Target, an aminotransferase class I/II large domain-containing protein from Pseudomonas taiwanensis: MIDGPLVTQGIAAEYLASGKLEVHLDKIRQAYGAKCRALSHGLKELVGDAISFHEPAGGMFIWAKLAGGYKAADLLKEAIPRKVIFVPGTGFHAENPDPSTLRLSFAAPSLDDISEGVRRLAKAINAVHATARTN

Starting binder, a nanobody: EVQLVESGGGLVQPGGSLRLSCTTSTSIILFFTMGWYRQAPGKQRELVASITPDGSTDYADSMKGRFTISRDNARNTVFLEMNNLTTEDTAVYYCNAKLENILGKEKDYWGQGTQVTVSS

Folding the sequences together gives this model.
């Protein structure tokens, strides 16, 4: 189970956003929708079958799973040098954690950051695939 | 599914102007290099202009100064502003979306085209 850092990454961002309630709620809802769609489309177009996910009904995250048995921890090793960070899903399940799952945030970054982040994530996935081929 | 729909073509007199639009079905402009190509009857399709996700533009030499590519990410639309048109600009103009080959797959989408006719 993951403690502390998870709150700062997802819930803290929503907590900070709620402290700015003079912002029109409609604008916030539209911005989150556009960001979720951008992340979803980027994953589909740049990553394709290497990742699977469901678009959320609400919230600030997309939950995803790496295809082919690749592990989120190994992807994170390639993503960090490329300035992309995500939360591996292994800490969210008390029993039989799935090491291929990960949580992607779309609420905090701008649309341009989402676009660049997906490109960098795709390159990190490619690097993980390339390492597997040489082993 | 990615779809590209061109509009804004038509008949114009020499010296005139047209603005072509390419509307995409998704947030494709955020991730793809967008381009305009044209094909006159009996000729090969040629690049007119392109714009990368970071906004860098490229133009064929004969179009510099007359044509401008731009985009509106909020409307998922790419534009081609064409000025000082001549009969040599008569062609079908195609919108194109091309993805950098990161994971071993190339993605290259084309619209159906819009006719531009420059005639007296």
């Amino acid at each position: 189970m993951i403690d502390g850092p998870l709150v700062t990454q997802g819930i803290a961002a929503e907590y900070l956003a709620s402290g700015k309630l003079e912002v029109h709620l409609d604008k916030i809802r539209q911005a989150y929708g556009a960001k979720c769609r951008a992340l979803s489309h980027g994953l589909k177009e740049l990553v394709g079958d290497a990742i699977s996910f469901h678009e959320p009904a609400g919230g600030m995250f997309i939950w995803a799973k790496l295809a082919g048995g690749y592990k989120a921890a190994d992807l994170l090793k390639e993503a960090i040098p490329r300035k992309v960070i995500f939360v591996p899903g292994t800490g969210f399940h008390a029993e039989n954690p799935d090491p291929s799952t990960l949580r992607l945030s779309f609420a905090a970054p701008s649309l341009d950051d989402i676009s660049e982040g997906v490109r960098r994530l795709a390159k990190a996935i490619n690097a993980v695939h390339a390492t597997a081929r040489t082993n | 599914e990615v779809q590209l729909v061109e509009s804004g073509g038509g008949l114009v007199q020499p010296g005139g102007s047209l603005r072509l639009s390419c509307t995409t079905s998704t947030s494709i402009i955020l991730f793809f290099t967008m381009g305009w190509y044209r094909q006159a009857p009996g000729k090969q399709r040629e690049l007119v202009a392109s714009i990368t996700p970071d906004g860098s533009t490229d133009y064929a030499d004969s179009m510099k100064g007359r044509f401008t590519i731009s985009r509106d990410n909020a409307r998922n639309t790419v534009f081609l502003e064409m000025n000082n048109l001549t009969t040599e600009d008569t062609a079908v103009y195609y919108c194109n979306a091309k993805l950098e080959n990161i994971l071993g797959k190339e993605k290259d989408y084309w619209g159906q085209g819009t006719q531009v006719t420059v005639s007296s």

The site is mostly helical, spanning target residues Ala38 to Val47 and Leu111 to His129, with Asp49 and Ala50 in a loop. The nanobody approaches mainly through its CDR1 and CDR3 loops. Numbering is sequential along each chain rather than following an antibody scheme.

Every structure and binding outcome here comes from computation, not experiment. Each mutant carries swaps in the binder and is compared with the parent sequence, meaning the best design so far.

## Positions 27 and 100

What happens on changing serine 27 to asparagine and glutamate 100 to tryptophan?

Prediction: The mutant comes out behind, with no reliable pose. Ser27 has no steady target contact and Glu100 only grazes target Lys123, so the old contacts explain little.

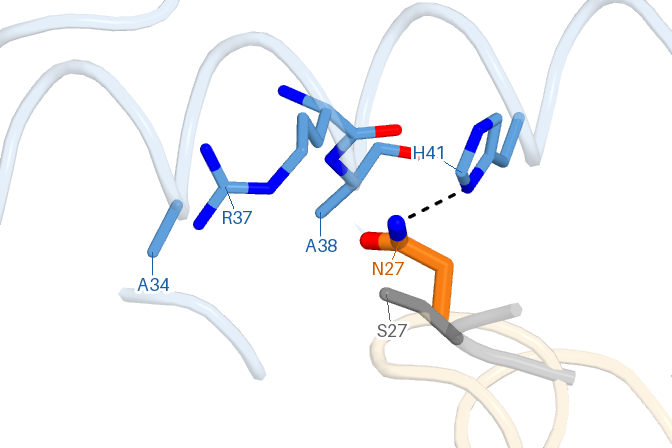
Serine 27 to asparagine near target Arg37, Ala38 and His41, with the old side chain gray, the new orange and target residues blue. Throughout, dashed lines are the polar contacts of just the one model drawn; some don't hold up in repeat predictions, and the text doesn't count them.

## Position 32

How does phenylalanine 32 to methionine fare?

Prediction: The swap is deleterious. Phe32 rests against target Glu45, and the mutant cannot be placed confidently. A flexible chain may be a poor substitute for the flat ring.

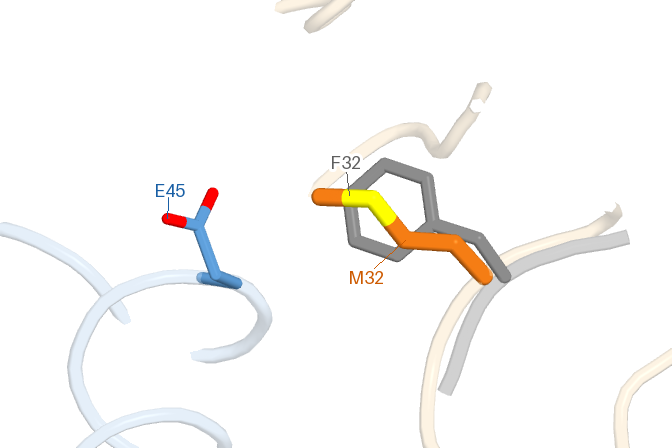
Phenylalanine 32 to methionine beside target Glu45.

## Positions 32 and 100

What about phenylalanine 32 to serine with glutamate 100 to tryptophan?

Prediction: This mutant is less likely to bind, and its pose is uncertain. Serine removes the ring lying on target Glu45, though the tryptophan may also contribute.

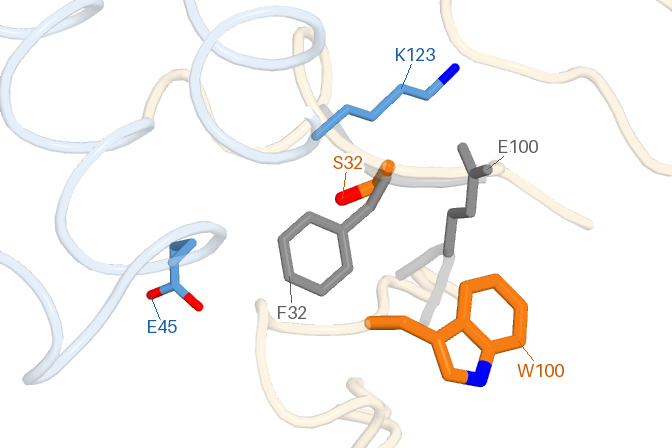
Phenylalanine 32 to serine and glutamate 100 to tryptophan, with target Glu45 and Lys123.

## Positions 30 and 31

What follows from leucine 30 to lysine plus phenylalanine 31 to tyrosine?

Prediction: The pair is severely damaging, leaving no dependable pose. The Leu30 backbone hydrogen-bonds to target Ser115 and Arg119, while Phe31 sits against target Gly42, Leu46, Ser115 and Val118. A positive charge near Arg119 or a hydroxyl in that largely nonpolar patch could be responsible.

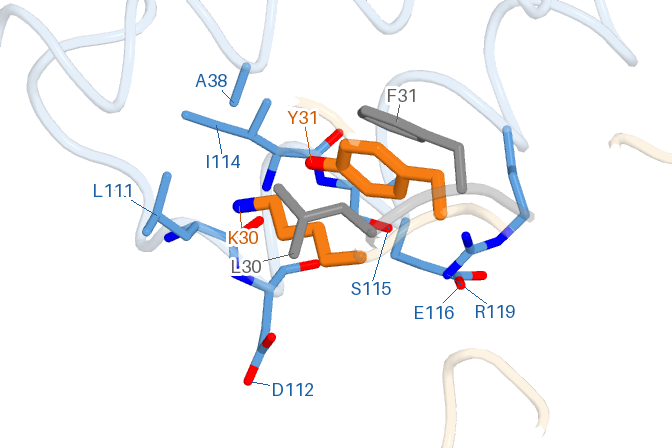
Leucine 30 to lysine and phenylalanine 31 to tyrosine, overlaid on the parent pose near target Leu111, Ser115 and Arg119.

## Positions 30 and 100

How do leucine 30 to tyrosine and glutamate 100 to tryptophan compare?

Prediction: They come out far behind, without a settled pose. A bulky ring may disrupt the backbone bonds to target Ser115 and Arg119, but its effect is not separated from the tryptophan's.

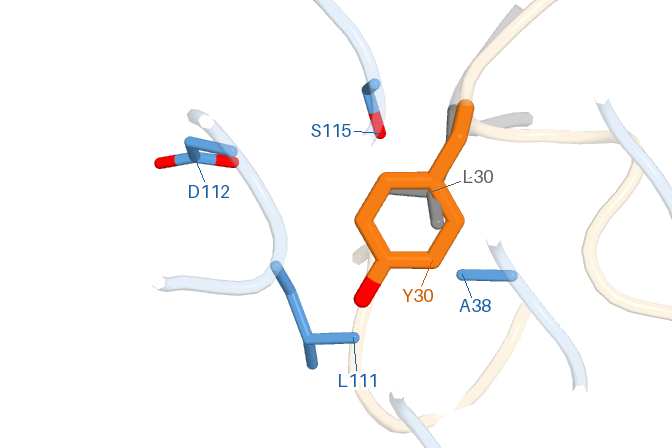
Leucine 30 to tyrosine near target Leu111, Asp112 and Ser115.

## Positions 26 and 100

And threonine 26 to glutamine with glutamate 100 to tryptophan?

Prediction: The combination is deleterious and has no convincing pose. Thr26 only brushes target His41. Every mutant containing Trp100 falls behind, which casts suspicion on it, although it is never tested alone.

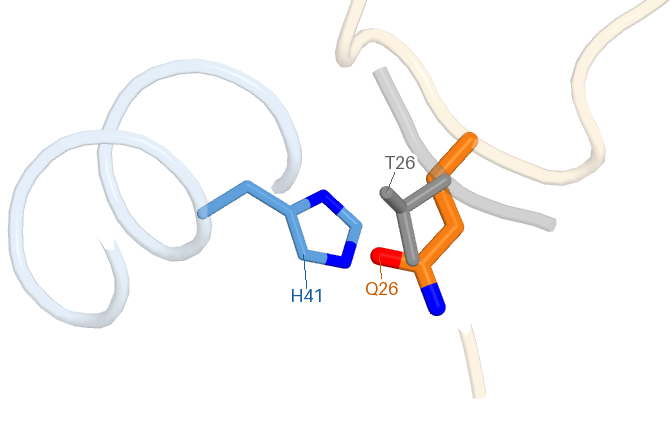
Threonine 26 to glutamine beside target His41.

## Position 32 again

What does phenylalanine 32 to proline do?

Prediction: Binding becomes much less likely, and no trustworthy pose emerges. Besides removing the aromatic contact with target Glu45, proline restricts the backbone and may distort CDR1.

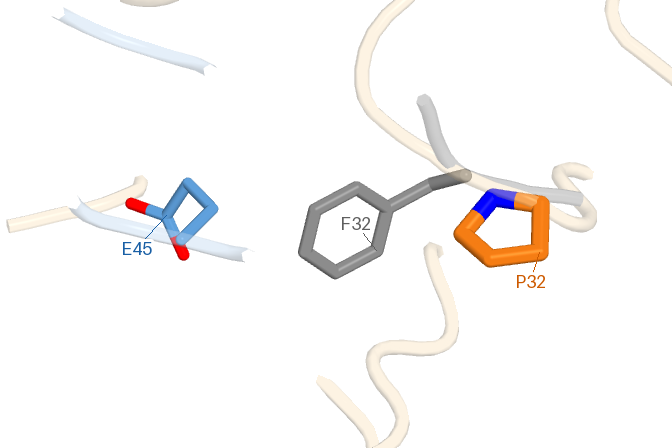
Phenylalanine 32 to proline, overlaid on the parent pose beside target Glu45.

## Position 102

What is the effect of isoleucine 102 to aspartate?

Prediction: The swap is neutral and is not kept. Ile102 lies against target Ala122 and Lys123 and bonds through its backbone to target Asn126. Asp102 instead forms a salt bridge with Lys123. Binder Thr26 and Phe31 gain contacts, while binder Leu103 leaves target Val47, Ile125 and Asn126 for Leu46. Gains and losses seem to cancel.

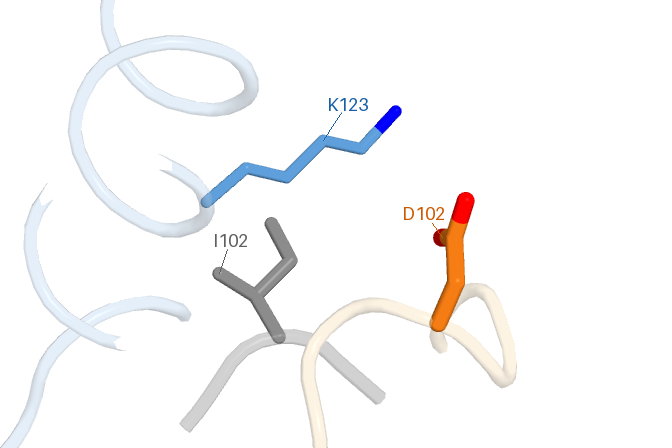
Isoleucine 102 to aspartate beside target Lys123, with the parent overlaid on the new pose.

## Position 105

How does lysine 105 to tyrosine turn out?

Prediction: It comes out behind, with its placement unresolved. Lys105 forms a salt bridge with target Asp49, which uncharged tyrosine cannot reproduce.

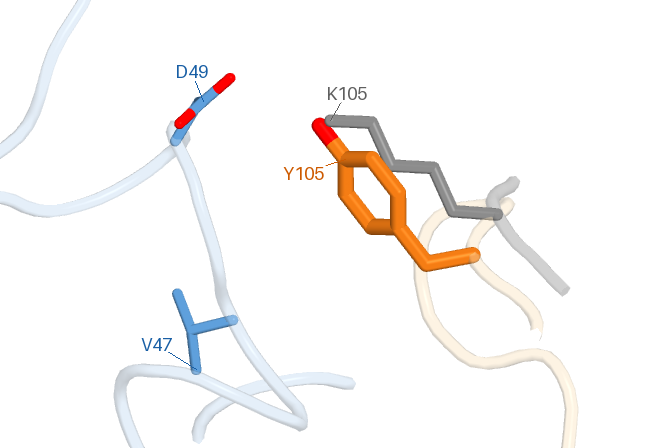
Lysine 105 to tyrosine near target Val47 and Asp49.

## Position 109

What comes of tyrosine 109 to tryptophan?

Prediction: The swap is damaging and gives no reliable pose. Tyr109 makes only glancing contact with target Glu45, so the cause is unclear.

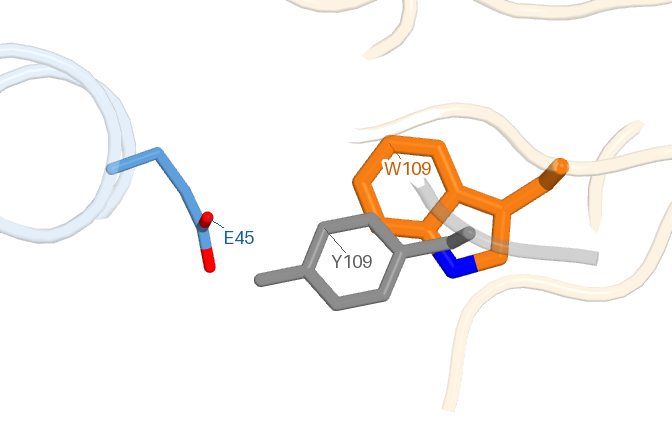
Tyrosine 109 to tryptophan beside target Glu45.

## Position 103

What happens with leucine 103 to arginine?

Prediction: The swap is beneficial, and this mutant becomes the parent sequence. Leu103 nestles against target Val47, Ile125 and Asn126, whereas Arg103 only skims target Asp49 and Ala50. Binder Ile28, Leu30 and Phe31 gain contacts with target His41, Leu111 and Ala38, respectively, while binder Ile102 and Lys107 lose some packing. The benefit may reflect this resettling, or attraction to Asp49.

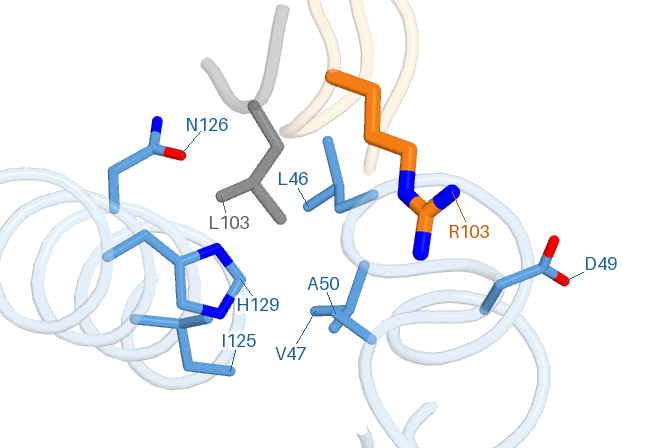
Leucine 103 to arginine near target Val47, Asp49, Ala50, Ile125 and Asn126.

## Position 99

How does leucine 99 to tyrosine perform?

Prediction: The mutant falls far behind and lacks a credible pose. Leu99 fits against target Glu45 and Leu46, where a longer, rigid ring may not have room.

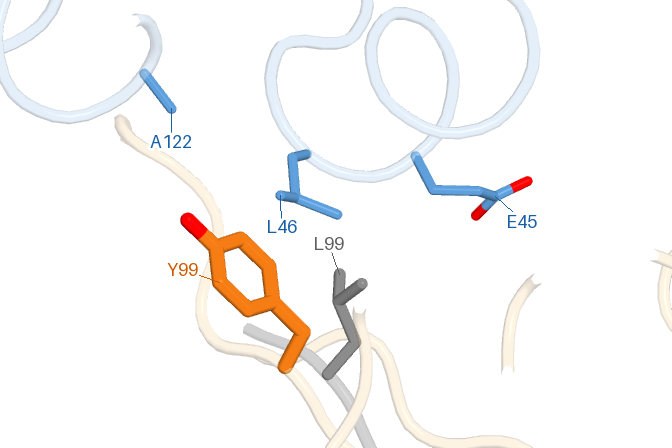
Leucine 99 to tyrosine near target Glu45, Leu46 and Ala122.

## Positions 30 and 32

What about leucine 30 to glycine with phenylalanine 32 to tyrosine?

Prediction: The pair is advantageous, and both swaps enter the parent sequence. Gly30 gives up leucine's contacts with target Leu111 and Ser115 but keeps the backbone bond to target Arg119. Tyr32 remains aromatic, touches target His41, and hydrogen-bonds to both His41 and Glu45. Binder Ser27, Phe31 and Pro53 also gain contacts. The new hydroxyl plausibly helps, but neither swap is isolated.

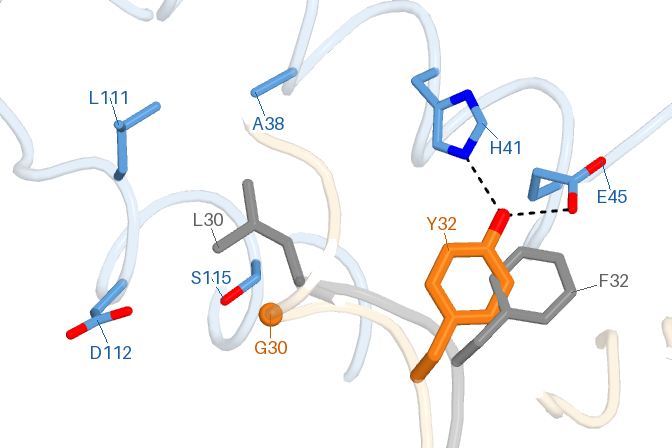
Leucine 30 to glycine and phenylalanine 32 to tyrosine near target His41, Glu45, Leu111 and Ser115.

## Position 107

What does lysine 107 to leucine change?

Prediction: It is strongly deleterious. Leu107 still touches target Glu45, but lysine's salt bridge is gone, suggesting that the charge matters more than contact alone.

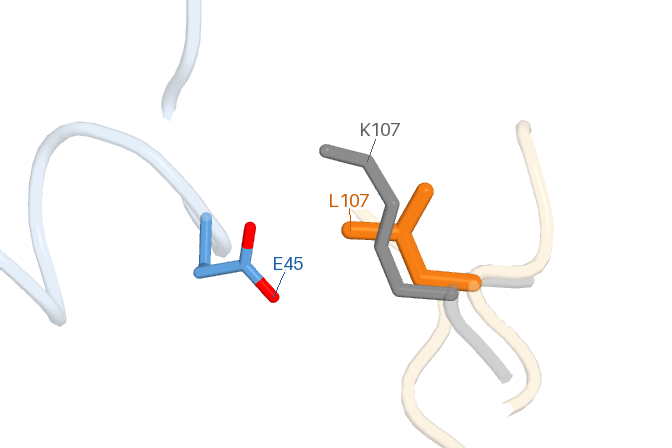
Lysine 107 to leucine beside target Glu45.

## Positions 102 and 109

How do isoleucine 102 to histidine and tyrosine 109 to asparagine fare?

Prediction: The mutant is far less likely to bind, with no clear pose. In the current parent sequence, Ile102 lies against target Val47, Ile125 and Asn126 and shares a backbone hydrogen bond with target Leu46. Tyr109 now leans on and hydrogen-bonds to target Glu45. Polar histidine or the shorter asparagine could upset these contacts.

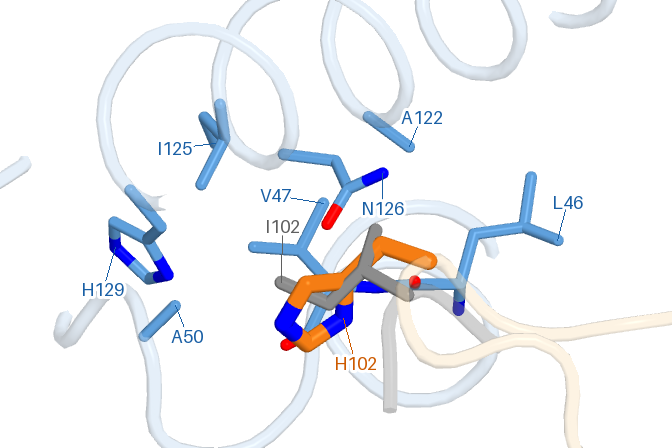
Isoleucine 102 to histidine near target Leu46, Val47, Ile125 and Asn126.

## Positions 32 and 102

What results from tyrosine 32 to lysine plus isoleucine 102 to aspartate?

Prediction: The pair is highly damaging, and placement is uncertain. Lysine removes the ring and hydroxyl engaging target His41 and Glu45. Asp102 is tolerated in the starting design, but this position now faces nonpolar target Val47 and Ile125, where a charge may cost more. Either swap could account for the drop.

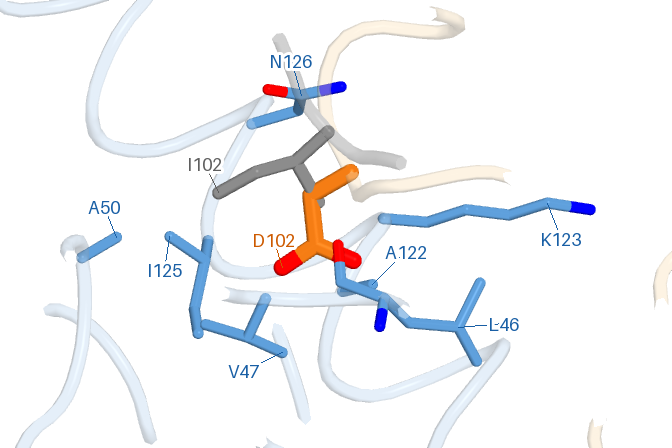
Isoleucine 102 to aspartate, overlaid on the parent pose near target Val47, Lys123 and Ile125.

## Positions 28 and 102

And isoleucine 28 to glutamine with isoleucine 102 to threonine?

Prediction: This mutant comes out far behind, without a dependable pose. Ile28 rests on target His41, and Ile102 on target Val47, Ile125 and Asn126. Both replacements are more polar, so lost hydrophobic contact at either position is a plausible cause.

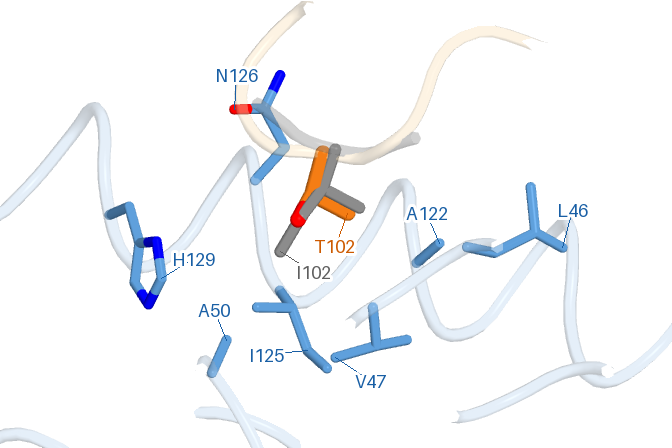
Isoleucine 102 to threonine near target Val47, Ile125 and Asn126.

## Positions 28 and 31

What follows from isoleucine 28 to phenylalanine with phenylalanine 31 to valine?

Prediction: The mutant comes out ahead, and both swaps are kept. Position 28 moves from target His41 to Ala38, Leu111 and Ser115. Val31 retains only target Leu46 from phenylalanine's broad footprint, so the new ring seems to take over part of the vacated surface. The binder's Gly30 backbone bond shifts from target Arg119 to Ser115, and binder Tyr32 loses its bond to His41 while settling against Glu45. Credit belongs to the pair.

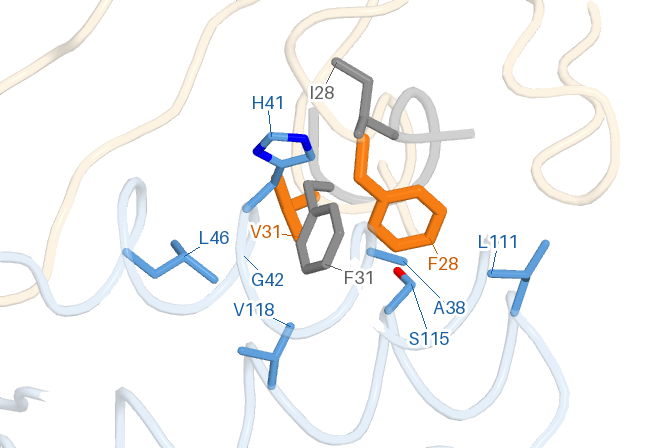
Isoleucine 28 to phenylalanine and phenylalanine 31 to valine near target Ala38, His41, Leu46, Leu111 and Ser115.

## The resulting design

The best design carries Phe28, Gly30, Val31, Tyr32 and Arg103. It comes out far ahead of the start in the prediction, with a confidently modelled interface.

Final sequence: EVQLVESGGGLVQPGGSLRLSCTTSTSFIGVYTMGWYRQAPGKQRELVASITPDGSTDYADSMKGRFTISRDNARNTVFLEMNNLTTEDTAVYYCNAKLENIRGKEKDYWGQGTQVTVSS

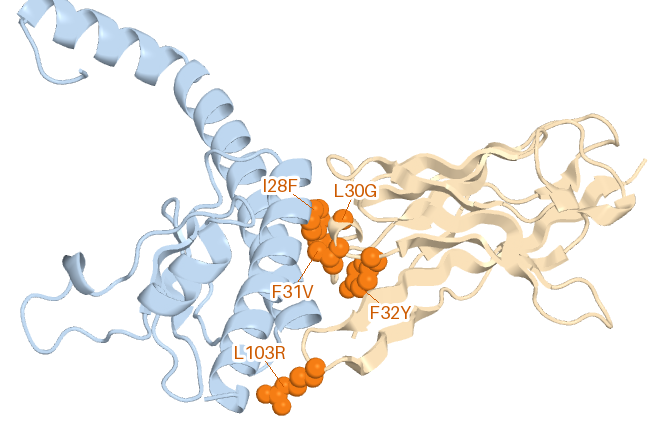
The final complex, with the target pale blue, the binder pale orange and side chains that differ from the start as orange spheres.

## What does this target want?

Around target Glu45, the predictions favor an aromatic ring at binder position 32, hydrogen bonds from binder Tyr32 and Tyr109, and a salt bridge from binder Lys107. Target Asp49 suits positive side chains: it pairs with binder Lys105 initially and Arg103 in the final model.

Nonpolar contact is favored from binder Val31 and Leu99 on target Leu46, Ile102 on target Val47 and Ala122, and Phe28 on target Ala38 and Leu111. Binder position 30 can bond through its backbone, so glycine suffices. Binder Asp54 and Asn73 add untested polar links to target Arg119 and Asp112.

The predictions argue against nonaromatic residues at binder position 32, larger rings at 99 or 109, and removing the charge at 105 or 107. Tryptophan at 100, lysine or tyrosine at 30, and polar residues at 102 in the later pose also look unfavorable, though that evidence comes only from paired swaps.